Antibody Fv variants against a Leuconostoc N-acetyltransferase

Target, N-acetyltransferase from Leuconostoc: MDFQHEPGRYFLEADGKRLAEITYTTINDGQTYAINSTIVDPALRGQGVAAALLDAVVDEARANGMTVHPICSYARKAFFNQPDKYQEIQYKP

Starting Fv, numbered sequentially along each chain: VH: QVQLVQSGAEVKKPGASVKVSCKAFGYAFTFHFMHWVRQAPGQGLEWVGWILPEYGETNYAQKFQGRVTMTRDTSISTAYMELSRLRSDDTAVYYCARPGEFDFAFDIWGQGTMVTVSS VL: DIQMTQSPSSVSASVGDRVTIACRASESISFLLNWYQQRPGKAPQLLIYAADHLHSGVPSRFSGSGSGTDFTLTINSLQPEDFATYYCQQYDNQLYTFGGGTKLEIK

Here is the predicted structure of the unmutated complex.
Amino acid sequence: MDFQHEPGRYFLEADGKRLAEITYTTINDGQTYAINSTIVDPALRGQGVAAALLDAVVDEARANGMTVHPICSYARKAFFNQPDKYQEIQYKP
Amino acid sequence: QVQLVQSGAEVKKPGASVKVSCKAFGYAFTFHFMHWVRQAPGQGLEWVGWILPEYGETNYAQKFQGRVTMTRDTSISTAYMELSRLRSDDTAVYYCARPGEFDFAFDIWGQGTMVTVSS
Amino acid sequence: DIQMTQSPSSVSASVGDRVTIACRASESISFLLNWYQQRPGKAPQLLIYAADHLHSGVPSRFSGSGSGTDFTLTINSLQPEDFATYYCQQYDNQLYTFGGGTKLEIK
Repeated sequence: MDFQHEPGRYFLEADGKRLAEITYTTINDGQTYAINSTIVDPALRGQGVAAALLDAVVDEARANGMTVHPICSYARKAFFNQPDKYQEIQYKP
Repeated sequence: QVQLVQSGAEVKKPGASVKVSCKAFGYAFTFHFMHWVRQAPGQGLEWVGWILPEYGETNYAQKFQGRVTMTRDTSISTAYMELSRLRSDDTAVYYCARPGEFDFAFDIWGQGTMVTVSS
Repeated sequence: DIQMTQSPSSVSASVGDRVTIACRASESISFLLNWYQQRPGKAPQLLIYAADHLHSGVPSRFSGSGSGTDFTLTINSLQPEDFATYYCQQYDNQLYTFGGGTKLEIK
């Protein structure tokens, strides 16, 4: 899935409508992305869009040597259910 | 059954503090934000803030910064909102509410707690 | 901060009427708007999420529309139980702003 990217967000947009978005901010003196929001249009839910958005942020964090702090409910659930995938990158406050 | 049950009504004097509780039933308390929304008599809904029970992290509306403290006890699935230095215009019904995962729609609300601030 | 303006502040209508309630955001919030119904003396109840999706159990006479800054709640064929106050709520900026409410009174 090819997401558009701006500082602090990955998103899908079609016909001027925001269909899906993940937002994140930098905390911990620049060493951690806090994932604040995951929004998916109800018509797109259940198609792996939220997982792909999360992977985009996590992959960026890994490439930059950063950790990830899951704030939004989707990210926290994903980290809880897939510790093999996320535990080593999860920020420990 | 998913529900939120709040503590009973409070009558307070100006300058005092009040602490309202909200006990969650029927869902994984720590996975969901808990929001607080108030409503003065005859007026609209006003968002006060949220707490994330997993970490205890909070976010307050600017109007309440410095006067509100939100806490939780995860062992009893209970969220708390404390409002200090009460004024008469803090008289309101205070609701706790649970948001949805993606749309932040408050699909579960507590029954409300009336807080009356009078001399 | 995003400001939410509801209009009208109140409306009187008869059973069977079509009622339209407007909500305007001070800046674009895409589809990130919810509608609530509050009957007198009761907690609010969710009606519509994501601008136009009915919450489970909500009658089909309710509908939502809009995107960006202008949103509408419509009640087709008003029923006596629809006497309530209606609130919109945006959630785009993590500050969860409610509109001022629209009180619907049955003639």

All structures and binding outcomes here are computed predictions, not measurements.

1. Q: If heavy-chain p.Phe33Leu / light-chain p.Asp92Gly were the only differences from the starting design, would predicted binding remain the same? A: Yes, roughly, and the starting design is retained. In CDR-H1, Leu33 keeps phenylalanine's contact with target Ile71 but not Cys72. In CDR-L3, Gly92 gives up a salt bridge to target Arg18 but also removes a negative charge near target Glu21, effects that may offset each other. The pose also shifts.

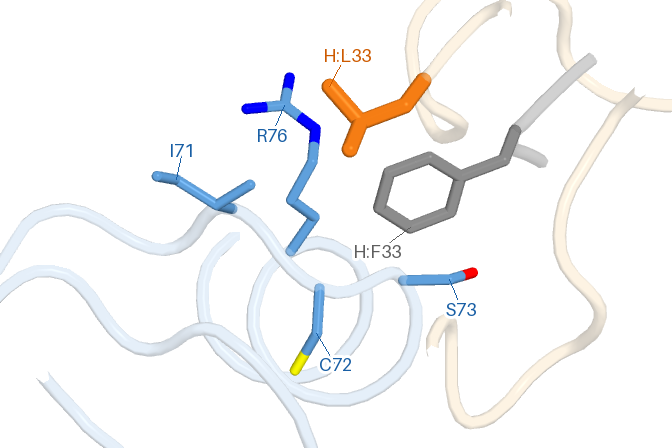
Heavy-chain p.Phe33Leu, old side chain gray and new orange, with target Ile71, Cys72, Ser73 and Arg76 in blue. Throughout, dashed lines are the polar contacts of just the one model drawn; the description keeps to bonds found in a majority of the models.

2. Q: Assume heavy-chain p.Phe104Tyr / light-chain p.Asp52Asn are introduced. Is binding predicted to drop? A: No, it is predicted to rise, and both substitutions carry forward. Phe104 in CDR-H3 only grazes target Ser37, while Tyr104 and both versions of CDR-L2 position 52 make no lasting contact. Elsewhere, heavy-chain Glu57 gains a hydrogen bond to target His69 and CDR-H3 loses some packing. These contacts do not readily explain the gain.

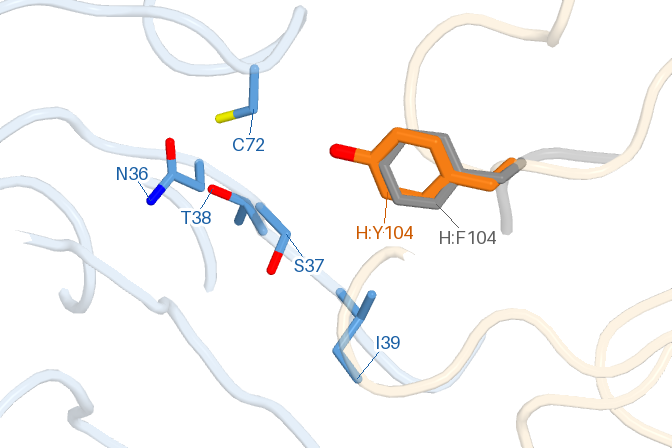
Heavy-chain p.Phe104Tyr with target Ser37, Thr38 and Ile39.

3. Q: If heavy-chain p.Phe31Tyr / p.Glu57Pro went into the best design so far, would the modelled complex be more or less stable? A: Much less stable. In CDR-H1, Tyr31 adds a hydrogen bond to the backbone of target Ser73 but loses phenylalanine's packing against Arg76. Pro57 drops the bond to target His69, and heavy-chain Tyr55 loses its bond to the backbone of target Pro70. Proline may distort CDR-H2, though neither substitution is tested alone.

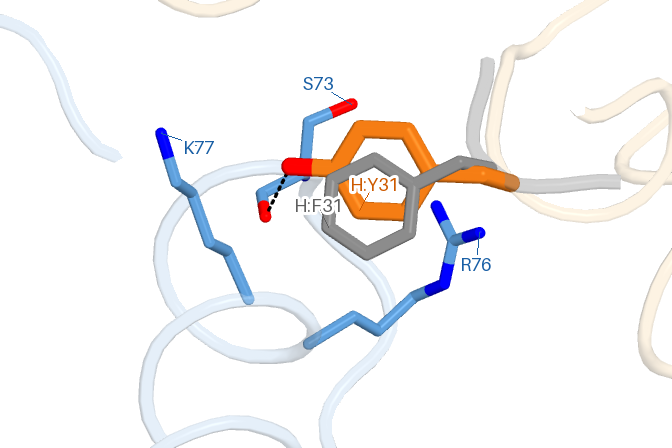
Heavy-chain p.Phe31Tyr with target Ser73, Arg76 and Lys77.

4. Q: Claim: the light-chain p.Leu32Asp variant is a better predicted binder than the best design so far. Agree or disagree? A: Disagree; it is predicted to bind far worse. Leu32 in CDR-L1 rests against Ile39 on a target strand, whereas Asp32 forms a salt bridge with target Arg18. The new charge pair apparently cannot repay the loss of hydrophobic cover.

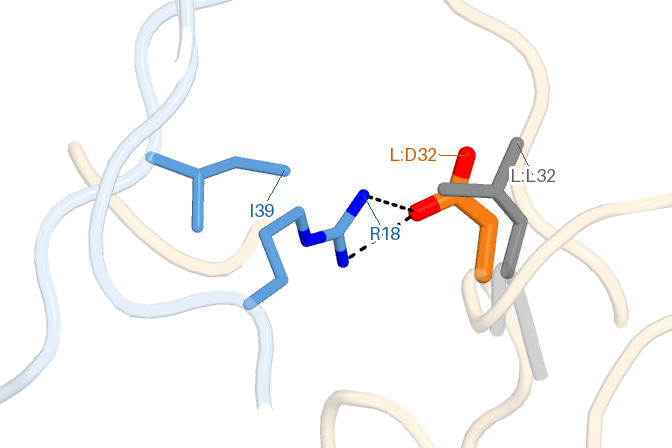
Light-chain p.Leu32Asp with target Arg18 and Ile39, the old binder laid onto the new pose.

5. Q: If heavy-chain p.Phe33Gln / p.Phe102Leu were the only differences from the best design so far, would predicted binding remain the same? A: No, it would decrease sharply. Phe33 packs against target Ile71 and Cys72, but polar Gln33 merely brushes Ile71 and Ser73. In CDR-H3, Leu102 keeps the contact with target Tyr74 and adds Thr38 and Arg45. Lost nonpolar packing at position 33 is a plausible cause, though not an isolated one.

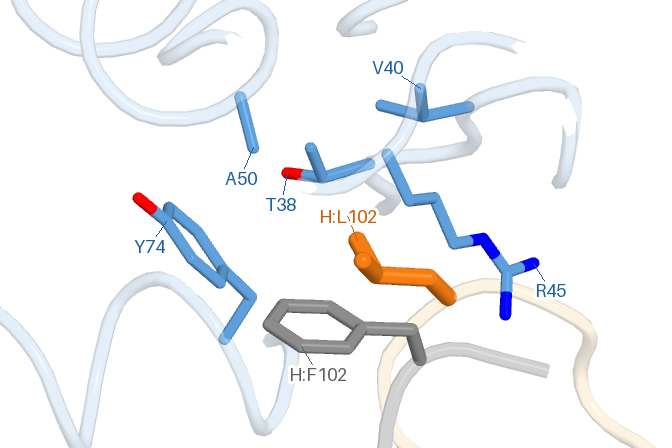
Heavy-chain p.Phe102Leu with target Thr38, Arg45 and Tyr74.

6. Q: Assume heavy-chain p.Phe31Asp / light-chain p.Tyr49Met are introduced. Is binding predicted to drop? A: Yes, it is predicted to drop. Asp31 keeps the backbone hydrogen bond to target Arg76 but loses the ring's packing against Arg76 and Lys77. In the framework, Met49 loses tyrosine's contact with target Pro42. Either missing ring could matter, and the aspartate forms no salt bridge in return.

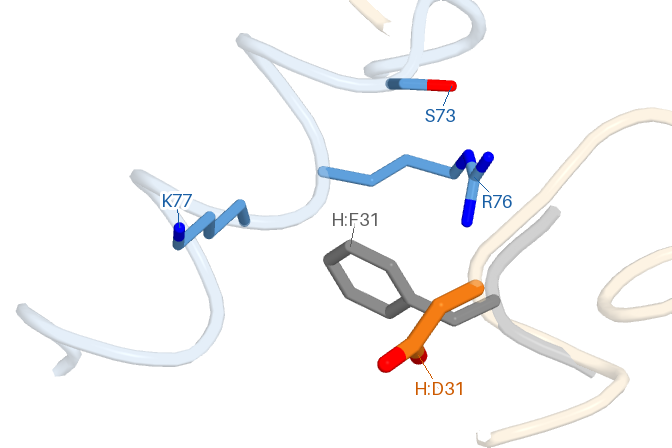
Heavy-chain p.Phe31Asp with target Ser73, Arg76 and Lys77.

7. Q: If heavy-chain p.Phe33Leu / p.Phe102Tyr went into the binder, would the modelled complex be more or less stable? A: Less stable. Leu33 only skims target Ile71 and Ser73, where phenylalanine sits against Ile71 and Cys72. Tyr102 keeps target Tyr74 and adds Arg45 and Ala50, but heavy-chain Tyr55 loses its hold on target Pro70 and Arg76. The losses around this target loop may outweigh the added packing.

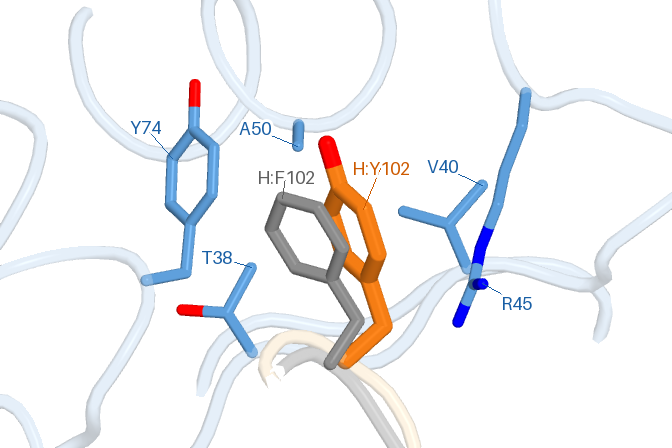
Heavy-chain p.Phe102Tyr with target Arg45, Ala50 and Tyr74.

8. Q: Claim: the heavy-chain p.Phe33Leu / light-chain p.Ser30Tyr variant is a better predicted binder than the best design so far. Agree or disagree? A: Disagree; it is predicted to bind worse. Leu33 keeps target Ile71 but loses Cys72. In CDR-L1, Tyr30 still lies against target Arg18, but its hydrogen bond to that residue replaces serine's bond to the backbone. Leu33 also appears in the level first variant, so blame remains uncertain.

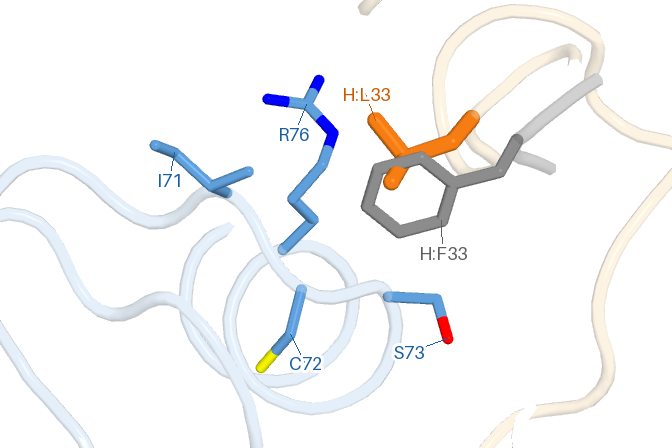
Heavy-chain p.Phe33Leu with target Ile71, Cys72, Ser73 and Arg76.

9. Q: If heavy-chain p.Leu52Tyr were the only difference from the best design so far, would predicted binding remain the same? A: No, it would decrease greatly. Leu52 in CDR-H2 nestles against target Ile71 and Arg76. With tyrosine, the binder cannot be placed reliably, so the new contacts are unknown. The ring may be too bulky for this space.

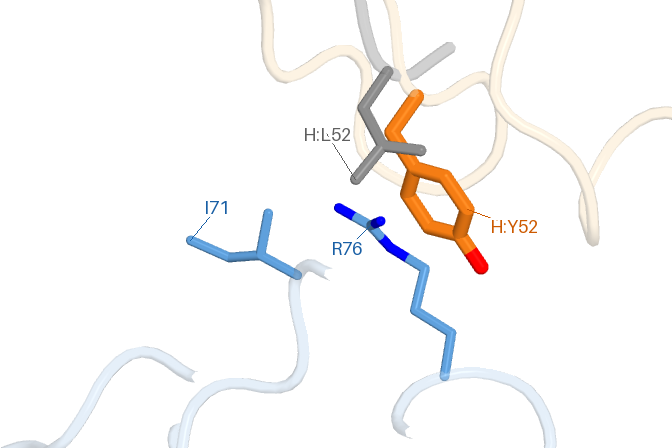
Heavy-chain p.Leu52Tyr with target Ile71 and Arg76.

10. Q: Assume heavy-chain p.Phe31Gln / p.Tyr104Asn are introduced. Is binding predicted to drop? A: Yes, steeply. Phe31 packs against target Arg76 and Lys77 and bonds to Arg76 through its backbone, whereas Gln31 makes only glancing contact with that helix. Asn104 just reaches target Ser73, replacing a tyrosine with no lasting contact. Losing the ring at 31 may contribute, but an effect of 104 on loop shape cannot be excluded.

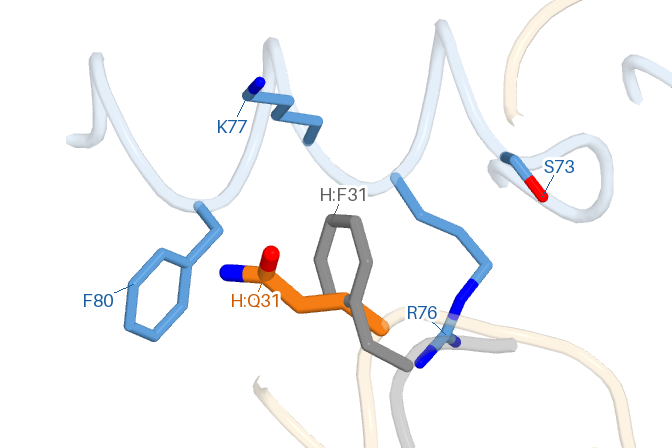
Heavy-chain p.Phe31Gln with target Ser73, Arg76, Lys77 and Phe80.

11. Q: If heavy-chain p.Glu57Ile / p.Gly100Lys went into the binder, would the modelled complex be more or less stable? A: More stable, and both substitutions carry forward. Ile57 trades glutamate's hydrogen bond to target His69 for packing against Ile71, a natural hydrophobic match. Neither glycine nor lysine at 100 holds a target contact, yet nearby in CDR-H3, Asp103 gains a salt bridge to target Arg45 and Tyr104 bonds to the backbone of target Thr38. Either substitution could be responsible.

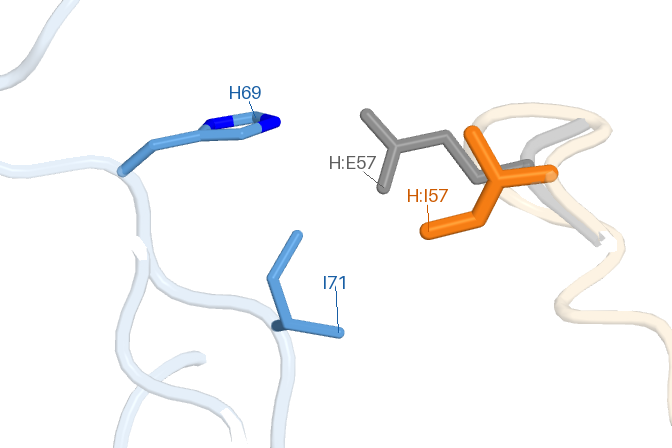
Heavy-chain p.Glu57Ile with target His69 and Ile71.

12. Q: Claim: the heavy-chain p.Leu52Asn variant is a better predicted binder than the best design so far. Agree or disagree? A: Disagree; it is predicted to bind worse. Asn52 exchanges leucine's packing against target Arg76 for a hydrogen bond to the backbone of Ile71, and heavy-chain Phe31 loses its bond to target Arg76. Together with the tyrosine variant, this suggests that position 52 suits a medium-sized nonpolar side chain.

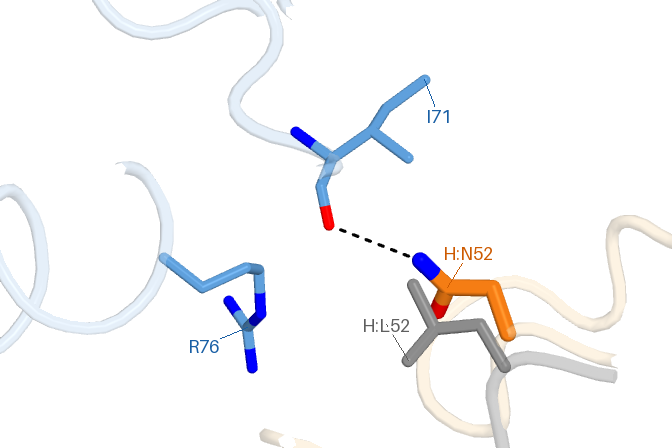
Heavy-chain p.Leu52Asn with target Ile71 and Arg76.

13. Q: If heavy-chain p.Phe102Asn were the only difference from the best design so far, would predicted binding remain the same? A: No, it would increase, and the substitution carries forward. Phe102 here packs against target Thr38, Val40, Arg45, Ala50 and Tyr74, while Asn102 only bonds to Arg45 through its own backbone. The contacts alone do not explain the gain. A smaller polar residue may sit more comfortably beside the charged arginine.

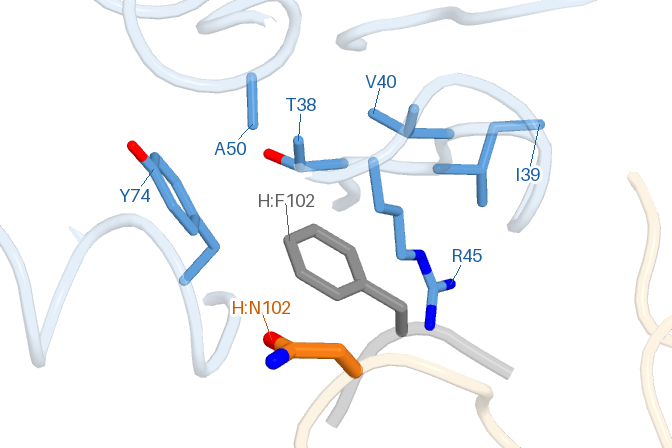
Heavy-chain p.Phe102Asn with target Thr38, Val40, Arg45, Ala50 and Tyr74.

14. Q: Assume heavy-chain p.Phe31Gly / light-chain p.Phe31Arg are introduced. Is binding predicted to drop? A: Yes, by a wide margin. The heavy-chain ring covers target Ser73, Arg76 and Lys77, and the light-chain ring covers target Leu19 and Ile39 through Pro42. The variant yields no trustworthy pose. Glycine removes a side chain and arginine brings charge to a largely nonpolar patch, so both may do harm.

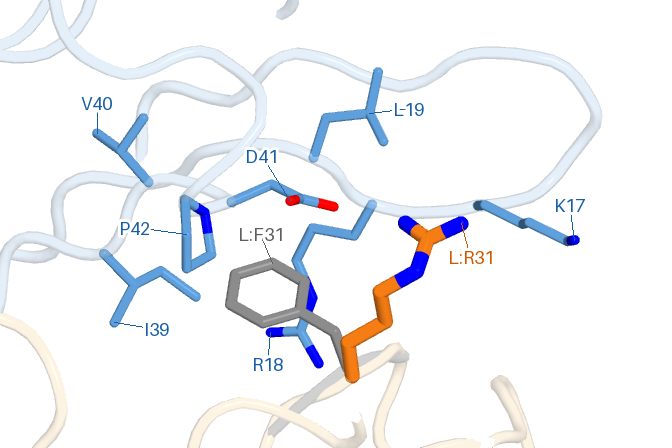
Light-chain p.Phe31Arg with target Leu19 and Ile39 through Pro42, the variant laid onto the earlier design's pose.

15. Q: If heavy-chain p.Asn102Leu / light-chain p.Asp92His went into the binder, would the modelled complex be more or less stable? A: Less stable. Leu102 packs against target Thr38, Arg45 and Tyr74 but lacks asparagine's backbone bond to Arg45. His92 loses the salt bridge to target Arg18. Either loss may count, although the first variant gives up that bridge without a net penalty.

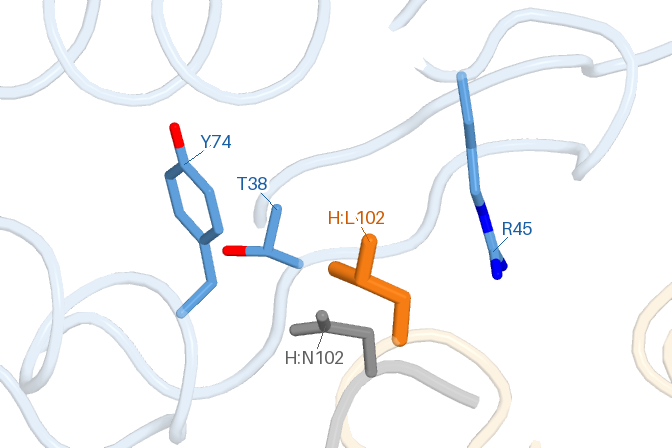
Heavy-chain p.Asn102Leu with target Thr38, Arg45 and Tyr74.

The best design overall is variant 13, carrying heavy-chain p.Glu57Ile / p.Gly100Lys / p.Phe102Asn / p.Phe104Tyr and light-chain p.Asp52Asn. It is predicted to bind far better than the start, through a confidently modelled interface.

Its sequence: VH: QVQLVQSGAEVKKPGASVKVSCKAFGYAFTFHFMHWVRQAPGQGLEWVGWILPEYGITNYAQKFQGRVTMTRDTSISTAYMELSRLRSDDTAVYYCARPKENDYAFDIWGQGTMVTVSS VL: DIQMTQSPSSVSASVGDRVTIACRASESISFLLNWYQQRPGKAPQLLIYAANHLHSGVPSRFSGSGSGTDFTLTINSLQPEDFATYYCQQYDNQLYTFGGGTKLEIK

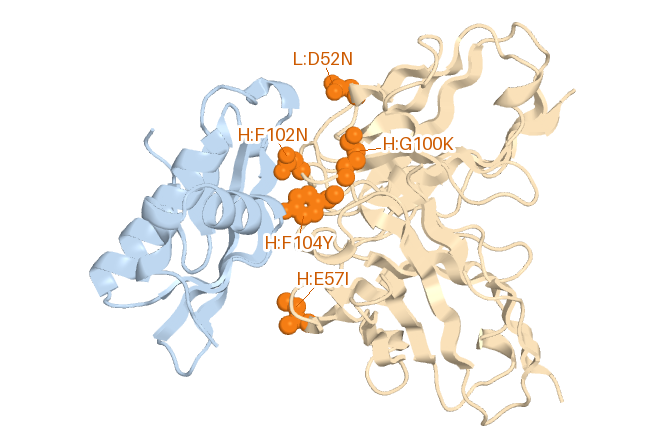
The final complex, target pale blue and binder pale orange, with side chains that differ from the start as orange spheres.

On the heavy chain, the predictions favor nonpolar packing around target Ile71, Arg76 and Lys77: phenylalanine at 31 and 33, leucine at 52, tyrosine at 55 and isoleucine at 57. Heavy-chain Glu54, Glu101 and Asp103 supply acidic partners for target Arg76, Lys77 and Arg45, respectively, though no variant tests them. In CDR-H3, small polar Asn102 is favored over phenylalanine, and Tyr104 reaches the target backbone.

On the light chain, they favor aromatic Phe31 and aliphatic Leu32 over target Ile39, with Ser30 and Asp92 offering polar partners for target Arg18.

The single substitutions argue against aspartate at light-chain 32 and against a bulky ring or polar amide at heavy-chain 52. The paired ones argue, less directly, against proline at heavy-chain 57 and against replacing heavy-chain Phe33 or either Phe31. Around target Ile39 and Ile71, the predictions favor keeping close hydrophobic packing over trading it for a new salt bridge or hydrogen bond.